The target was a PABC domain-containing protein from Mesangiospermae.

Target sequence: MDNNNMPLPIGALASNLANTSPEQQRTMLGENLYPLVEKLEVESAAKVTGILLEMDQTEVLHLLASPEALEAKVAEAIDVLRSVAVGGAAEQLASLNLS

Starting nanobody, numbered sequentially along the chain: QVQLVESGGGVVQPGRSLRLSCAASGFIPLILILGWYRQAPGKQRELVASINLVRDTINYADSVKGRFTISRDNSKNTMYLQMNSLKPEDTAVYYCATLTLRISTMRPSVHWGQGTQVTVSS

Predicted structure:
């Protein structure tokens, strides 16, 4: 099932977050992020959204308010996920740590 | 910064089993891949087994398939390597490693343990 929740306006979202628990805050942010991420990356939307939710709440709100910032960050996350999915674990580890 | 500590190595006879543990502590960033590597004297470090959390896959080196099993316990931040039917050619220093992602920069990084010696001899 595609996302059937409408994203809240950013001002209303920010107000709602102030009155919720950290767990509910993560859920609310994810519900607003997912449909925007899905428009940019259908196949990996859930994984990309999960990565973005590890950022500070202020940064997530910035991404929700700025289509350009969101697109750039999603592209970065996609590059990481594709590098790990295409390259083997040994190759990936070797390229990052030459110690 | 994440710290990795291996344990469970030792000297055993061929055909016996060992179980290696890798405990992670400290600040643990988002983990993408967990793995066991080994290095015998004079040889290059090679992958033994890995869990790719992005693809939800487990991979084994051909030389250990059917004998070794990798697993993890998220509640303890610990990864394991069960090594059955050990052979002299399995003798090596075994390292656990993680590929992690620093979210603020989207930069992957690799963390290695110090290694644990496994010696299989008659």
């Amino acid at each position: 099932m595609d996302n059937n929740n409408m994203p809240l306006p950013i001002g209303a979202l920010a107000s709602n977050l102030a009155n919720t628990s950290p767990e509910q805050q993560r859920t609310m942010l994810g519900e607003n992020l997912y449909p925007l991420v899905e428009k940019l990356e259908v196949e990996s939307a859930a994984k990309v959204t999960g990565i973005l939710l590890e950022m500070d709440q202020t940064e997530v709100l910035h991404l929700l308010a700025s289509p350009e910032a969101l697109e750039a960050k999603v592209a970065e996350a996609i590059d990481v996920l594709r590098s790990v999915a295409v390259g083997g674990a040994a190759e990936q580890l070797a390229s990052l740590n030459l110690s | 910064q994440v710290q990795l500590v291996e344990s469970g190595g030792g000297v055993v006879q061929p055909g016996r089993s060992l179980r290696l543990s890798c405990a992670a502590s400290g600040f643990i960033p988002l983990i993408l891949i967990l793995g066991w590597y080994r290095q015998a004297p004079g040889k290059q470090r090679e992958l033994v087994a890995s869990i790719n959390l992005v693809r939800d896959t487990i991979n084994y080196a051909d030389s250990v398939k059917g004998r070794f099993t990798i697993s993890r316990d998220n509640s303890k931040n610990t990864m394991y390597l069960q090594m059955n039917s050990l052979k002299p050619e399995d003798t090596a220093v075994y390292y656990c490693a993680t590929l992690t992602l620093r979210i603020s920069t989207m930069r992957p990084s690799v963390h290695w343990g110090q290694g644990t010696q496994v010696t299989v001899s008659s």

All structures and binding effects here are model predictions, and experiments might show otherwise.

## Variant 1: I103P

I103P replaced a CDR3 isoleucine that lay against target E54 and M55. Predicted affinity improved over the starting design, and this variant became the reference. P103 retained only the E54 contact, while framework Y37 gained a hydrogen bond to the target A90 backbone and contact with A94, and binder V110 lost target L96. Proline may have stiffened the loop in a favorable shape.

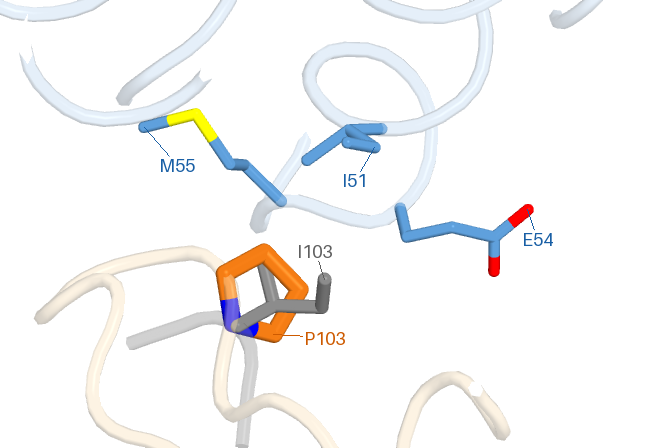
I103P beside target I51, E54 and M55, with the old side chain gray, the new one orange and target residues blue. Dashes in these pictures mark polar contacts in a single prediction; the discussion ignores those that don't recur across predictions.

## Variant 2: N52F

N52F removed a CDR2 asparagine that hydrogen-bonded to the backbone of target V84. Modelled binding trailed the reference by a wide margin. F52 could not be placed reliably. A phenyl ring cannot make that bond and may also have been too bulky.

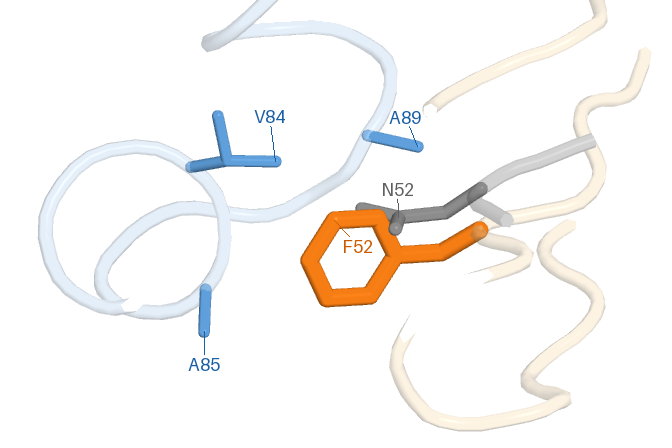
N52F with target V84, A85 and A89.

## Variant 3: N52D/S104R

N52D/S104R changed the same asparagine and a CDR3 serine that hydrogen-bonded to target E59 and, through its backbone, to K73. With both in place, predicted binding fell. D52 had no stable target contact, whereas R104 kept the K73 bond and formed a salt bridge with E59. Aspartate's inability to donate a hydrogen bond to V84 was a plausible cause, although neither mutation was tested alone.

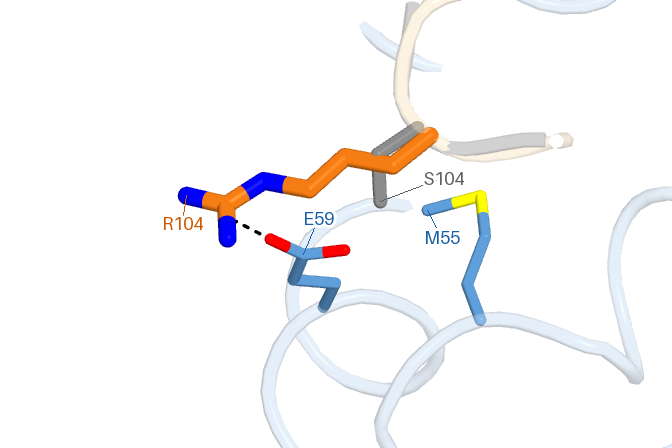
S104R with target M55 and E59.

## Variant 4: R55W/V110D

R55W/V110D altered CDR2 R55, which rested on target A85, and CDR3 V110, which touched target L93 and N97. Computed affinity held steady, and the reference was kept. W55 spread across target K47, L81, A85 and V86 and hydrogen-bonded to the V84 backbone. D110 touched target L98, and binder V54 lost target L81. Gains and losses may have cancelled, or neither position mattered much.

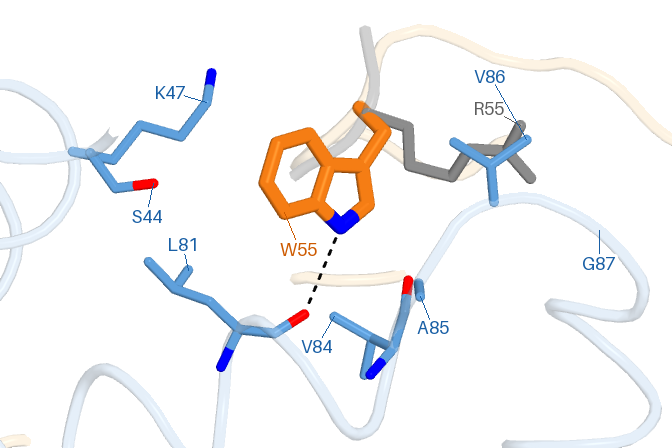
R55W with target residues including K47, L81, V84, A85 and V86.

## Variant 5: V54L

V54L enlarged a CDR2 valine that contacted target L81 and V84 and bonded through its backbone to K47. Predicted binding deteriorated relative to the reference. L54 preserved these interactions, and binder V110 regained target L96, so the contacts did not explain the decline.

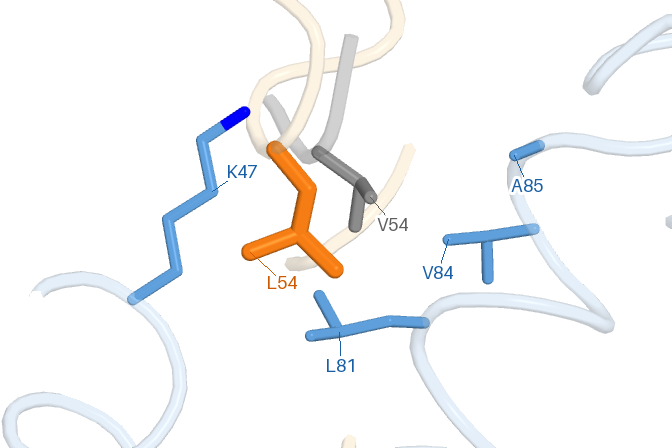
V54L with target K47, L81, V84 and A85.

## Variant 6: I31Y

I31Y replaced a CDR1 isoleucine with no persistent target contact. The affinity prediction was an improvement, and I31Y joined I103P in the reference. Y31 made no lasting contact either, leaving the gain unexplained, although an indirect effect on loop shape was possible.

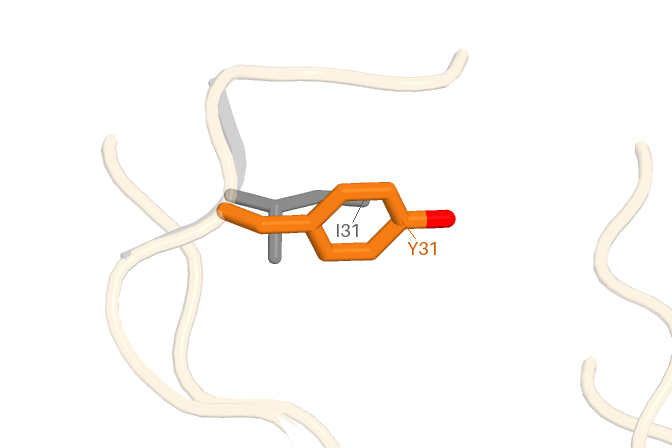
I31Y, with no target residue near enough to draw.

## Variant 7: L32Y

L32Y changed the neighboring CDR1 leucine, which sat against target V84. Modelled binding fell far short of the reference. Y32 reached target I51 and L81 as well as V84, so wider contact did not mean a better fit. This nonpolar patch may have accommodated the rigid ring or its hydroxyl poorly.

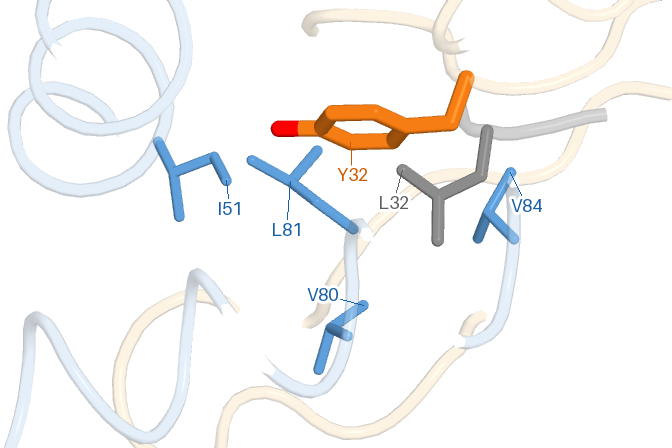
L32Y with target I51, V80, L81 and V84.

## Variant 8: I28K

I28K put a positive charge at a CDR1 position lacking stable contact with the target. With lysine in place, predicted binding stayed level, and the mutation was not retained. K28 was likewise unengaged, consistent with a tolerant site outside the interface.

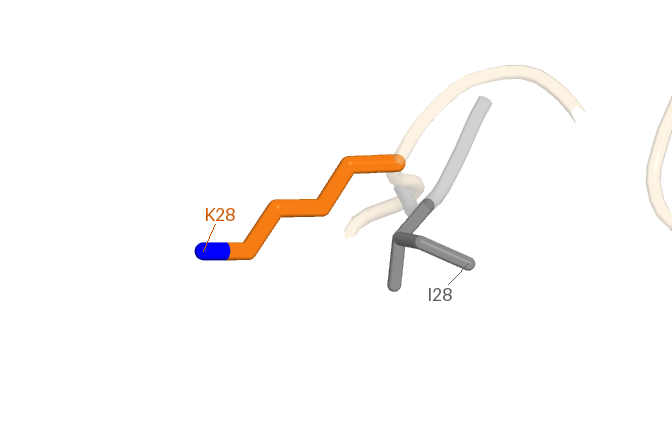
I28K, with no target residue within drawing range.

## Variant 9: S50M

S50M lengthened a CDR2 serine that only grazed target A90. For this variant, computed affinity declined. M50 found no steady partner on the target, and binder Y37 lost its packing against A90. The larger side chain may have disturbed how the nearby framework met this helix.

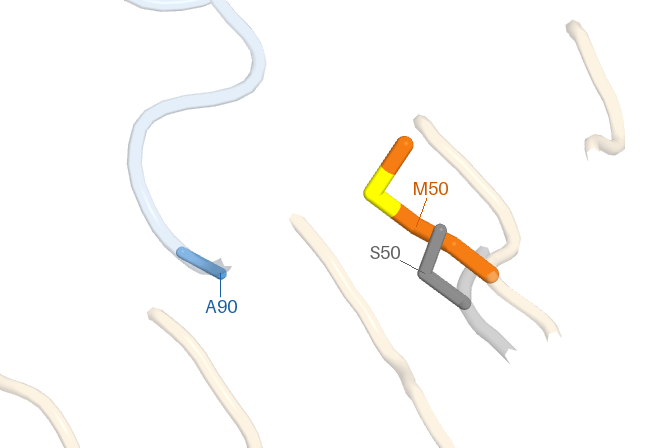
S50M with target A90.

## Variant 10: L99G

L99G removed a CDR3 side chain that leaned on target L93. Predicted binding deteriorated sharply against the reference. The placement of G99 was uncertain. Glycine probably sacrificed hydrophobic packing and may also have loosened the base of the loop.

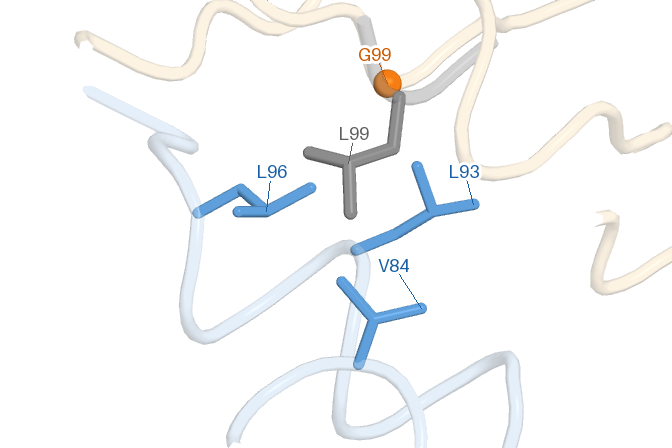
L99G with target V84, L93 and L96.

## Variant 11: R55D/S104E

R55D/S104E introduced acids at binder R55, which touched target A85, and binder S104, which bonded to target E59 and K73. Predicted affinity showed no real departure from the reference, which was kept. D55 only brushed A85. E104 kept the K73 backbone bond and met target M55, but lost the E59 bond and lay near the like-charged target D56. Binder L30 also lost target E54. The tolerance of these changes suggested that neither original side chain was essential.

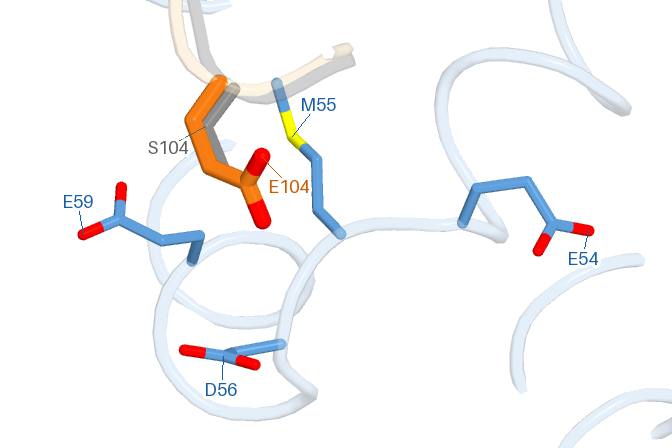
S104E with target E54, M55, D56 and E59.

## Variant 12: L30V/R102D

L30V/R102D shortened CDR1 L30, which contacted target I51 and E54, and reversed the charge of CDR3 R102, which had no stable target partner. Modelled binding surpassed that of the reference, and both mutations were carried forward. V30 kept the same partners, D102 remained unengaged, and binder P103 gained contact with target M55. The smaller valine or the altered charge may have let CDR3 settle closer, but their contributions could not be separated.

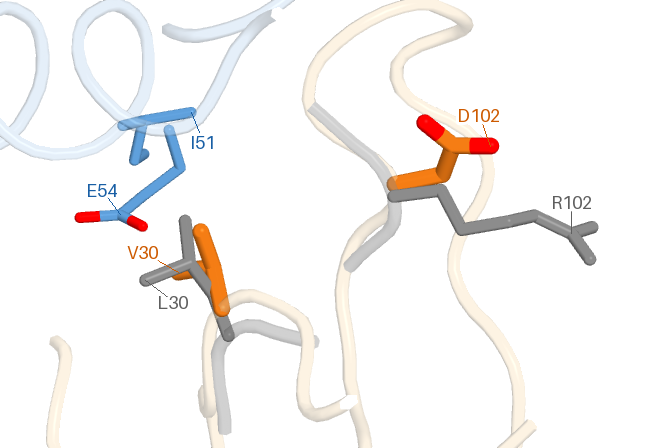
L30V/R102D with target I51 and E54.

## Variant 13: L32T

L32T placed a small polar residue where the CDR1 leucine met target V84. With threonine there, predicted binding fell steeply. T32 still touched V84, and framework W112 gained packing and a hydrogen bond with target N97. However, binder I33, Y37 and L47 lost contact with target A90, A94 and E91, respectively. Together with L32Y, this suggested that leucine's size and nonpolar character helped seat the binder.

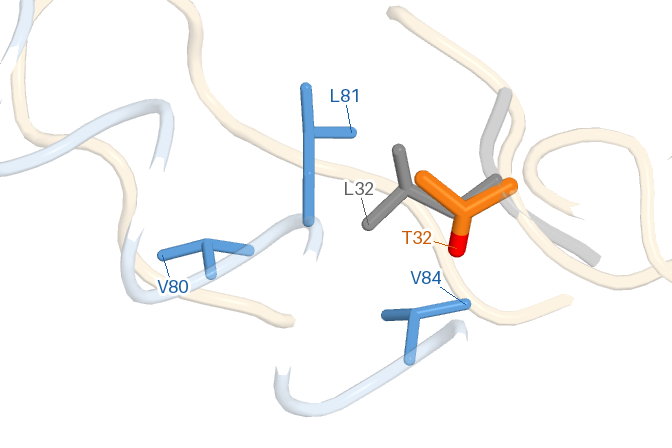
L32T with target V80, L81 and V84.

## Variant 14: L101M

L101M exchanged a CDR3 leucine lying against target I51 and V80. For this variant, expected affinity declined. M101 kept both partners, but binder P103 lost its contact with I51. Flexible, unbranched methionine may have supported the loop less well than leucine.

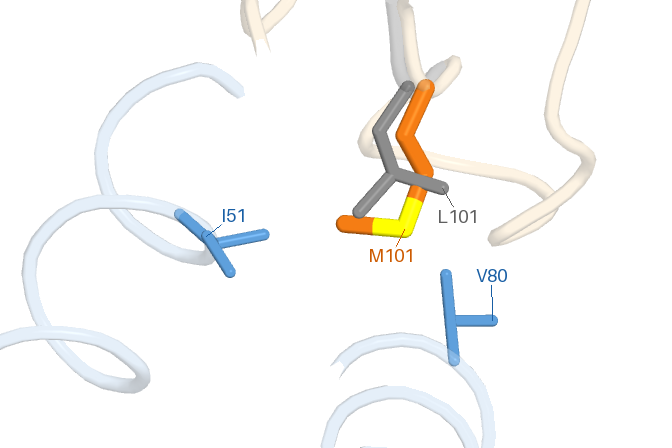
L101M with target I51 and V80.

## Variant 15: P103A/S104N

P103A/S104N changed CDR3 P103, by then touching target I51, E54 and M55, and its neighbor S104, bonded to target E59 and K73. Computed binding held steady, and the reference stood. A103 kept the proline's partners, while N104 traded the serine's bonds for contact with target M55 and a hydrogen bond to the target D56 backbone. Proline therefore seemed dispensable, at least alongside N104, which weakened rigidity as the sole explanation for I103P.

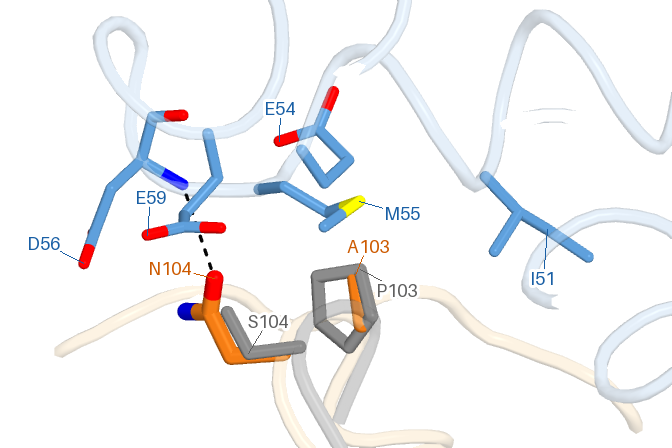
P103A/S104N with target I51, E54, M55, D56 and E59.

## Variant 16: L53Y

L53Y replaced a CDR2 leucine whose backbone hydrogen-bonded to target K47. Predicted affinity was about that of the reference, and the mutation was not adopted. Y53 kept the bond, which presumably depended little on the side chain.

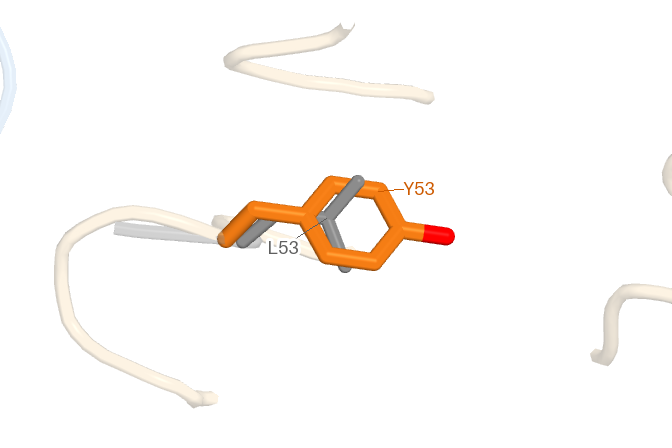
L53Y, with no target residue close enough to show.

## Final design and target preferences

The best design overall was variant 12, carrying L30V/I31Y/R102D/I103P. Its predicted binding was far better than that of the start, and its interface was modelled with moderate confidence.

Final sequence: QVQLVESGGGVVQPGRSLRLSCAASGFIPVYLILGWYRQAPGKQRELVASINLVRDTINYADSVKGRFTISRDNSKNTMYLQMNSLKPEDTAVYYCATLTLDPSTMRPSVHWGQGTQVTVSS

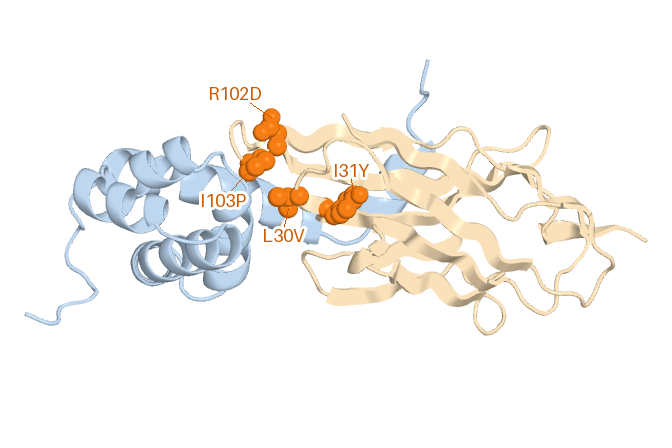
The final complex, with the target pale blue, the binder pale orange and side chains differing from the start as orange spheres.

The predictions favored a largely aliphatic binder surface against the target's helices. Leucine was preferred at binder positions 32 and 99, both on target V84 in the final model, and at 101, on target I51 and V80. Valine was preferred at binder position 54, against target L81, V84 and A85, and asparagine at 52, bonded to the V84 backbone. Compact proline or alanine suited position 103. Y31 and the V30/D102 pair were also favored, for less clear reasons.

Several positions carried the modelled interface but were never varied. Binder I33, Y37, L47 and W112 covered the target stretch from A89 to L98, binder M106 lay against target I51, K73, E76 and A77, and binder D56 formed a salt bridge with target K47.

Binder positions 28 and 53 tolerated the mutations tried, as did 55, 104 and 110 in certain pairs. The predictions argued most strongly against phenylalanine at 52, tyrosine or threonine at 32 and glycine at 99. They also disfavored methionine at 50 or 101, leucine at 54 and probably aspartate at 52. Overall, they appeared to reward closely fitting side chains more than added bulk or additional contacts.